# Designing a minibinder for a strand edge and helix on archease

This site on the protein archease poses a mixed chemical problem. An exposed strand offers backbone hydrogen bonds, while the helix beside it sets acidic side chains among aromatic and greasy ones. A binder has to cover the nonpolar surface without leaving buried polar groups short of partners.

Target sequence: MKTYELIDHTADVGVKAYGKTISEAFENAAKGMFDIITDSSEIENIGQYIIELEAPDLEQLLVDFLSDLLFLNSAKNLVFGFFKVELDEKNNKLAAKIFGEKFNISKHKAGAEIKAVTYHMLEVKNKKPFHVQVLFDI

The starting design is a 69-residue minibinder that meets the site mainly through its first strand and a helix.

Starting sequence: QPIETRKRTRVDTLTPAGRLRRRVRVSYLVDGRLQLEIEATGDVSTREEKQRFQAAVHALLVAAYRRLQ

The two are predicted to dock like this:
Amino acid sequence: MKTYELIDHTADVGVKAYGKTISEAFENAAKGMFDIITDSSEIENIGQYIIELEAPDLEQLLVDFLSDLLFLNSAKNLVFGFFKVELDEKNNKLAAKIFGEKFNISKHKAGAEIKAVTYHMLEVKNKKPFHVQVLFDI
Amino acid sequence: QPIETRKRTRVDTLTPAGRLRRRVRVSYLVDGRLQLEIEATGDVSTREEKQRFQAAVHALLVAAYRRLQ
């Protein structure tokens, strides 16, 4: 089963991501996002970062999770290659361990600059086949 | 390993004219310590307005963080 695919849409780029669980679909969406950001550069997962957040529903939780990753990329020049997401679906809480490194122009290729995670065509399918879909403003 | 938390409070209000407005407060914490906090209000009645608002909030948070480094 593929982990994610890029979706073809007008001027925007996005990810449709799959998983054996909805948590894995979130992980694979994050992986697709950073493949876009780094033009599929190889990333060493030498630094660990921890994210905790909550939201009113799974759709907002996905947007906020990816937006948190985007903040770390934009504000701290970080890129991530591995994601471990735990969802507390009853309480709409997310905890994630994310792994990567500082962006290094001699090592990483710059892909698309993402300006925001959007709500356009946003989808969270929390039953088999588990998947999410999200578009980015570039 | 520092724990990154961005707490978001969102309040949507419907104006008498039928416009949807969103007030968002984003608190950025590291290991429970507040690093910065922003608040923004804007129109979110259409897809384009919501997208523009989301991008503006992101840009504002990044700019505020960088200013304080």

All structures and binding changes here are computational predictions, not laboratory observations. Each variant makes one edit to the baseline, the best design so far, and only improvements are carried forward.

## 1. E4P

Suppose E4P is introduced. Is binding predicted to drop?

Result: Yes, it is predicted to drop sharply. Glu4, in the binder's first strand, makes backbone hydrogen bonds with target Ile50 and Glu52 and a salt bridge with target Lys76. Proline touches target Tyr49 and keeps the Ile50 bond but loses the other two links. Having neither a charge nor a backbone NH probably makes it a poor fit.

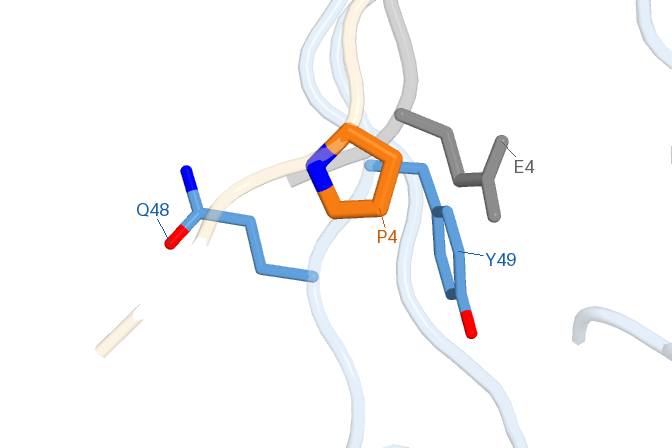
E4P, with the old binder overlaid on the new pose, the old side chain gray, the new one orange and target Gln48 and Tyr49 blue. In every panel, a dashed line is a polar contact in that particular model; the text counts only contacts that most of the models share.

## 2. R10L

True or false: R10L boosts predicted affinity.

Result: True, predicted affinity rises, and this variant becomes the baseline. Further along the binder's strand, Arg10 touches target Gln60 and forms a salt bridge with target Asp64. Leucine gives up the bridge, rests against target Pro56 and Gln60, and gains a backbone hydrogen bond with target Glu54. Longer strand pairing may explain the gain, although the whole pose also shifts.

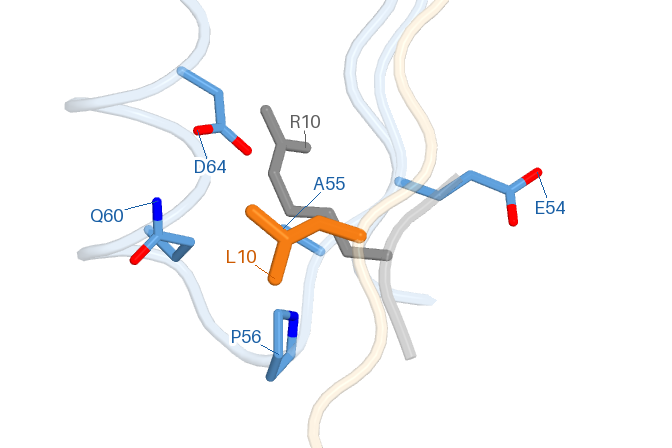
R10L near target Glu54, Pro56, Gln60 and Asp64, with the old binder overlaid on the new pose.

## 3. R22N

Is R22N a help, a hindrance or neither?

Result: A large hindrance to predicted binding. Arg22 reaches from the binder's second strand to hydrogen-bond with target Gln60 and Tyr119. Asparagine makes no lasting contact, probably because it is too short to span the gap.

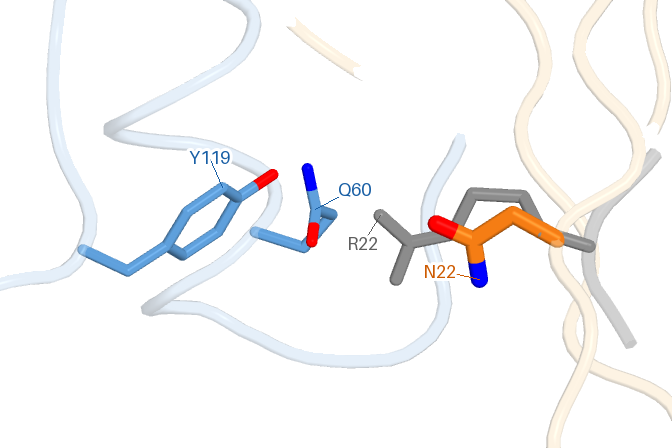
R22N with target Gln60 and Tyr119.

## 4. Q54F

With Q54F in place, is binding expected to fall?

Result: Yes, it is expected to fall. Gln54, on the binder's helix, hydrogen-bonds to target Ser67 and the backbone of target Val117. Phenylalanine lies against target Val63, Ser67 and Tyr119 but cannot make those bonds, and binder Arg47 loses its hold on target His120. The added nonpolar contact apparently does not repay these losses.

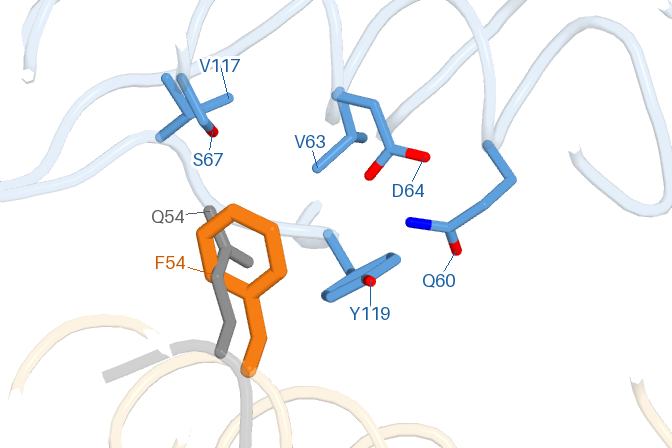
Q54F among target Val63, Ser67, Val117 and Tyr119.

## 5. K50V

True or false: K50V strengthens modelled binding.

Result: False; modelled binding weakens. Both side chains touch target Tyr119 from the binder's helix. With valine, however, binder Arg47 loses contact with that ring and binder Arg22 sits less closely against target Gln60. A short, branched side chain may unsettle this cluster.

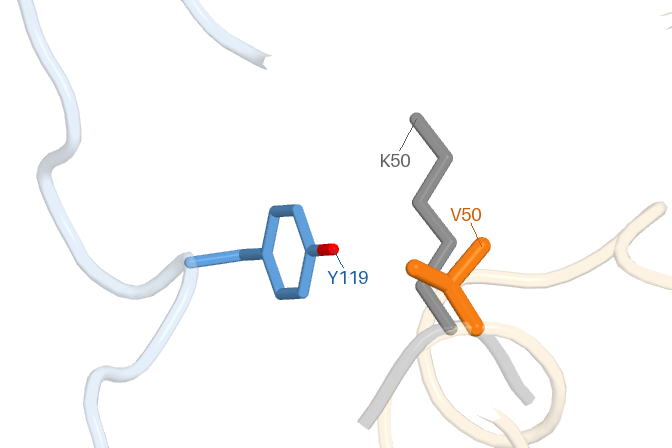
K50V beside target Tyr119.

## 6. E4W

What is the verdict on E4W: help, hindrance or neither?

Result: A major hindrance, by prediction. Tryptophan keeps the binder's contact with target Tyr49 and its backbone bond to target Ile50, but merely leans on target Lys76 where glutamate forms a salt bridge. Proline removes the same bridge, which suggests that the negative charge matters.

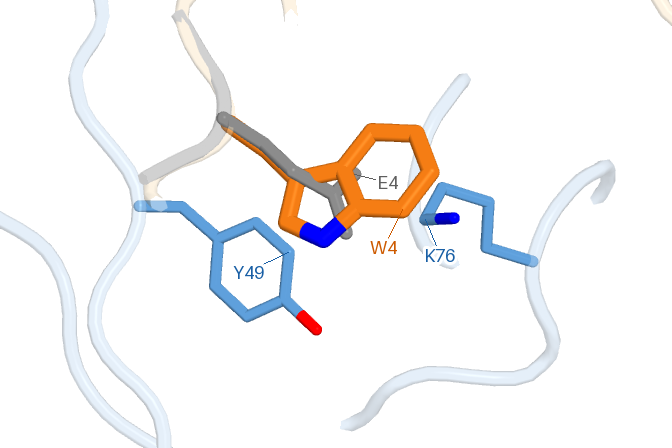
E4W with target Tyr49 and Lys76.

## 7. D12A

Assume D12A is made. Does predicted binding decline?

Result: Yes, predicted binding declines. Asp12, late in the binder's first strand, sits against target Pro56, which alanine only grazes. Losing that contact may contribute, though contacts along the binder's helix change too.

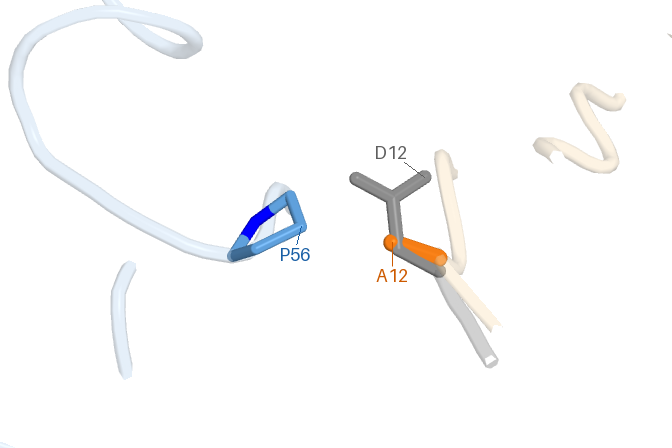
D12A beside target Pro56.

## 8. L61I

True or false: L61I raises computed affinity.

Result: False; computed affinity stays about level. Leu61 on the binder's helix meets target Phe71, and so does isoleucine. The ring seems content with either greasy shape.

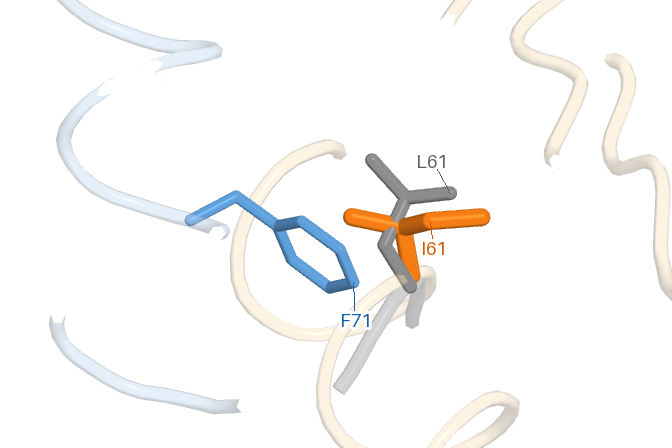
L61I beside target Phe71.

## 9. D12R

Does D12R help, hinder or do neither?

Result: It greatly hinders predicted binding. Arginine keeps the contact with target Pro56 and even adds a salt bridge to target Asp57. Elsewhere, binder Arg47 lets go of target His120 and binder Gln54 changes partners. The local contacts do not explain so large a drop, but both replacements point to a preference for aspartate.

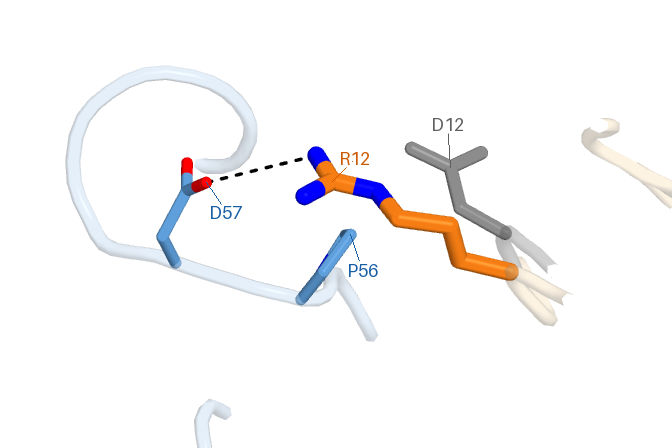
D12R with target Pro56 and Asp57.

## 10. L61V

If L61V is introduced, is binding predicted to suffer?

Result: No, it is predicted to hold roughly steady. Valine is smaller than leucine yet still reaches target Phe71, and other contacts are unchanged. As with isoleucine, nonpolar character seems to matter more than exact shape.

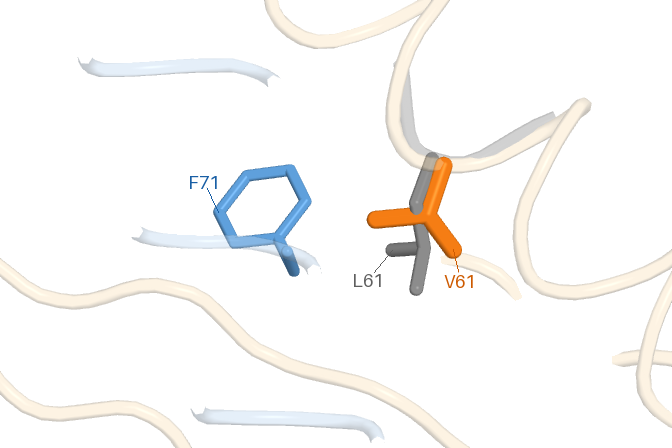
L61V beside target Phe71.

## 11. R22Q

True or false: R22Q improves expected affinity.

Result: False; expected affinity falls steeply. Glutamine is longer than asparagine, but it only brushes target Gln60 and loses arginine's hydrogen bonds to that residue and target Tyr119. Together, the two amides suggest that this binder position needs arginine's reach and its array of hydrogen-bond donors.

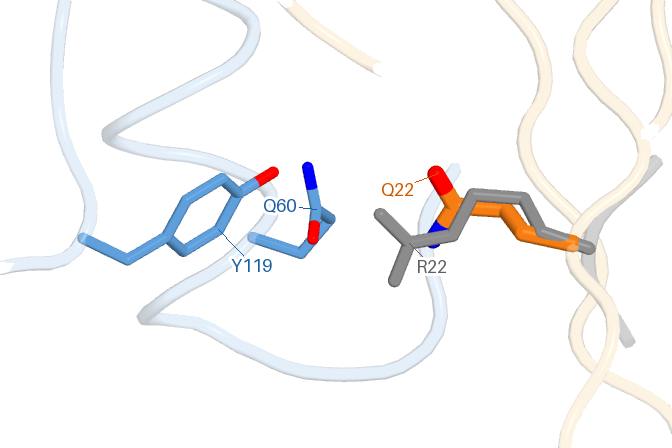
R22Q with target Gln60 and Tyr119.

## 12. R47M

Would R47M be a help, a hindrance or neither?

Result: Neither, really, in the prediction. Arg47 on the binder's helix lies against target Tyr119 and His120 and hydrogen-bonds to the histidine. Methionine covers both rings without that bond, so a long, flexible side chain may be enough.

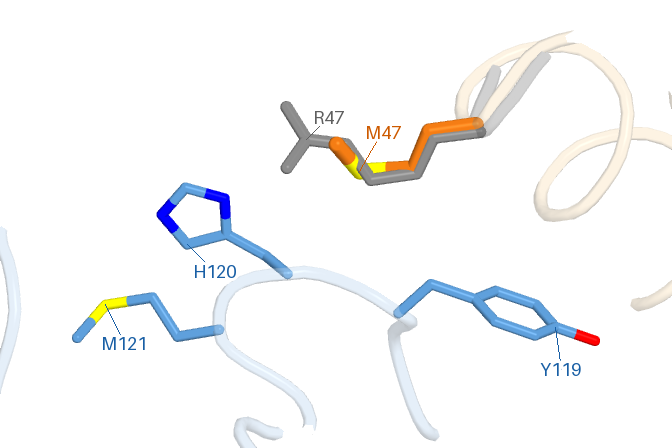
R47M near target Tyr119, His120 and Met121.

## 13. R6I

Suppose the binder takes on R6I. Is binding predicted to weaken?

Result: No, it is predicted to strengthen, and R6I joins R10L in the baseline. Arg6, in the binder's first strand, forms a salt bridge with target Asp68 and touches target Phe71 and Leu72. Isoleucine loses the bridge but contacts all three and preserves backbone pairing with target Ile50 and Glu52. A greasy, strand-favoring side chain plausibly suits this partly nonpolar patch better. Binder His58 also gains contact with target Leu70, and binder Gln54 swaps target Val117 for Val63 and Asp64.

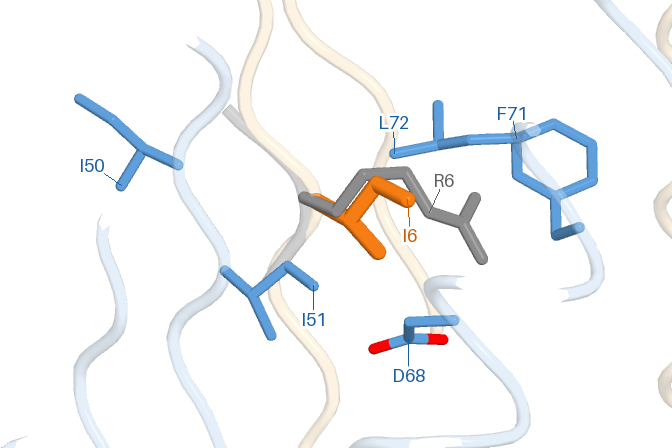
R6I among target Ile50, Asp68, Phe71 and Leu72.

## 14. K7R

True or false: K7R increases modelled affinity.

Result: False; modelled affinity is essentially unchanged. Lys7 in the binder's first strand forms a salt bridge with target Glu52. Arginine keeps the bridge with less close packing, so either positive residue appears to serve.

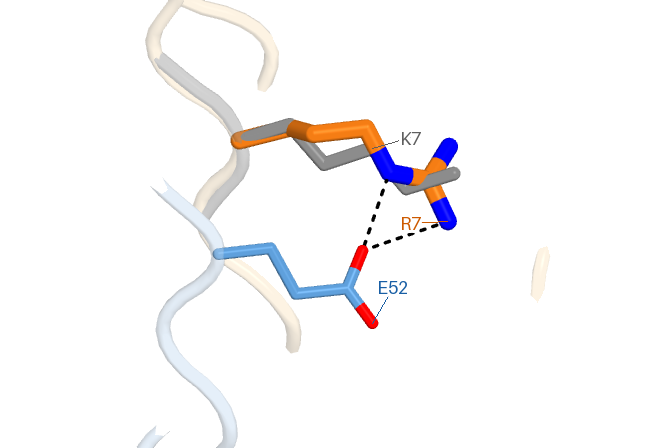
K7R beside target Glu52.

## 15. Q51T

How does Q51T rate: help, hindrance or neither?

Result: Neither, as predicted binding stays about the same. Gln51 on the binder's helix hydrogen-bonds to the backbone of target Val117 and Tyr119. Threonine keeps the Tyr119 bond and a contact with target Thr118, while binder His58 gains a hydrogen bond to target Ser74. Gains and losses may cancel.

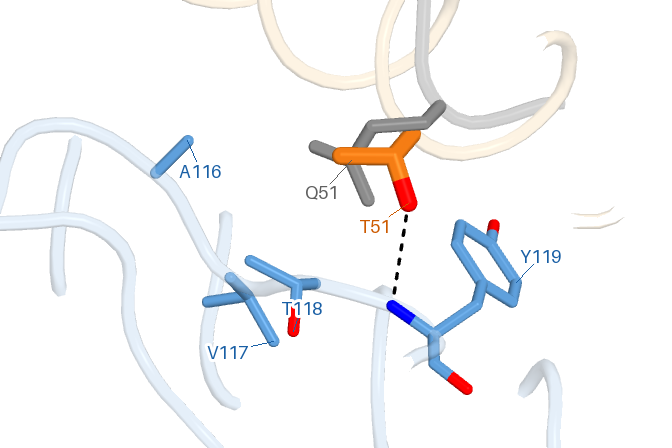
Q51T near target Val117, Thr118 and Tyr119.

## 16. Q51Y

Assume Q51Y is introduced. Does computed binding drop?

Result: No, computed binding remains about level. Tyrosine gives up glutamine's bonds to the target backbone, rests on target Ala116 and Thr118, and hydrogen-bonds to target Asp137. This position seems to offer polar side chains several workable arrangements.

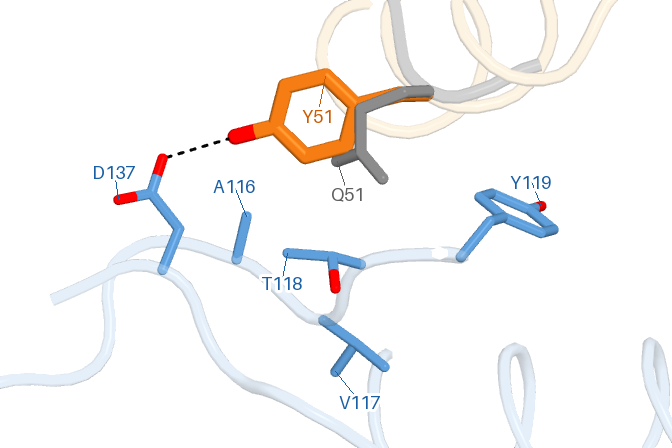
Q51Y near target Ala116, Thr118 and Asp137.

## 17. K50L

True or false: K50L lifts predicted affinity.

Result: False; predicted affinity plunges. Binder Lys50 lies against target Tyr119, but the leucine variant cannot be placed reliably on the target, so its contacts offer no explanation. Leucine suits helices well, so poor helix formation is unlikely to account for both this result and valine's. Lysine's length or charge may be what counts.

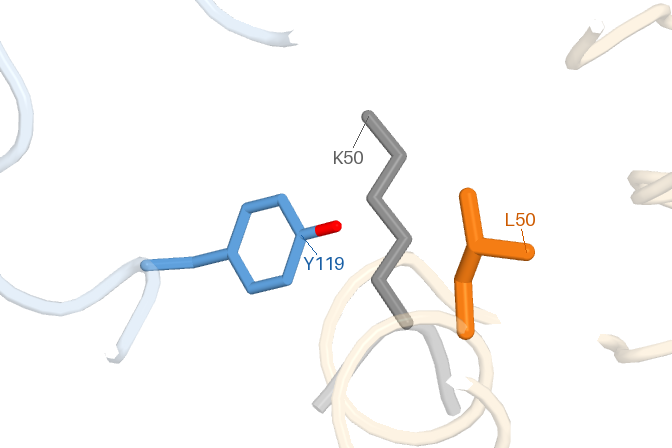
K50L beside target Tyr119, with the variant overlaid on the baseline's pose.

## 18. R8S

Is R8S helpful, harmful or neither?

Result: Very harmful to predicted binding. Binder Arg8 pairs its backbone with target Glu52 and Glu54, touches target Leu53 and Asp64, and forms a salt bridge with target Asp68. The serine variant's placement is too uncertain to read. Serine is presumably too small to fill this space, and it offers the acidic helix no countercharge.

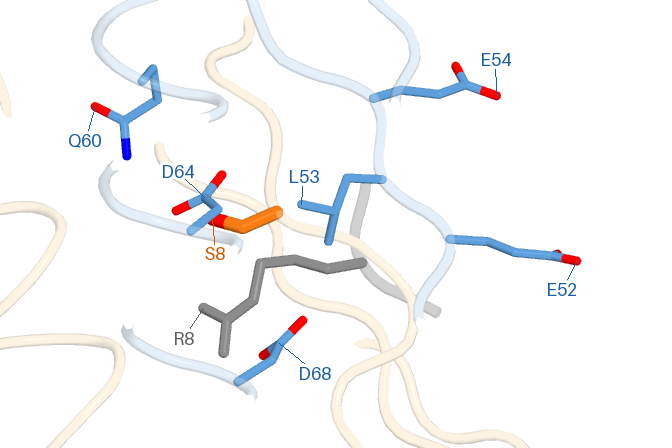
R8S near target Glu52, Leu53, Glu54, Asp64 and Asp68, with the variant overlaid on the baseline's pose.

## What archease wants from a binder

The best design overall is variant 13, carrying R10L and R6I. It is predicted to bind far better than the start, with a confidently modelled interface.

Final sequence: QPIETIKRTLVDTLTPAGRLRRRVRVSYLVDGRLQLEIEATGDVSTREEKQRFQAAVHALLVAAYRRLQ

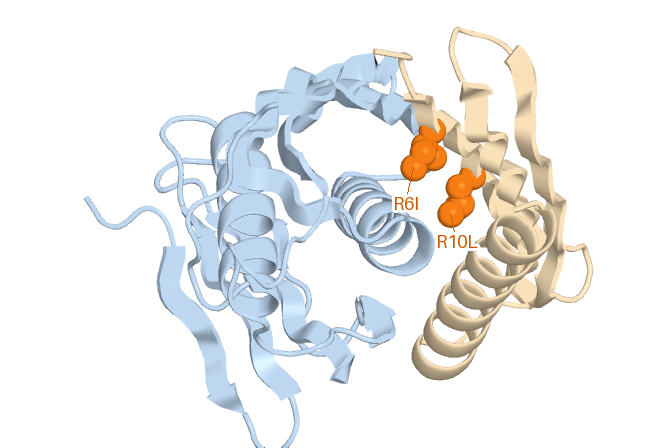
The final complex, with the target pale blue, the binder pale orange and the side chains changed by R6I and R10L as orange spheres.

The predictions favor a binder strand paired with target Ile50, Glu52 and Glu54, with nonpolar side chains at binder positions 6 and 10. They also favor keeping particular charged residues: binder Glu4 opposite target Lys76, binder Arg8 opposite target Asp68, and binder Asp12 beside target Pro56. From the second strand, binder Arg22 supplies the reach to link target Gln60 and Tyr119.

On the binder's helix, the predictions prefer Lys50 against target Tyr119 and a hydrogen-bonding glutamine at position 54. There is more latitude at binder position 47 for a long side chain, at 51 for a polar one and at 61 for an aliphatic one, while strand position 7 takes lysine or arginine.

The predictions argue against removing the charge at binder position 4, shortening Arg8 or Arg22, replacing Asp12, and putting greasy residues at 50 or 54. Salt bridges are best judged individually, since both retained edits give one up, while D12R adds one and is predicted to bind far worse.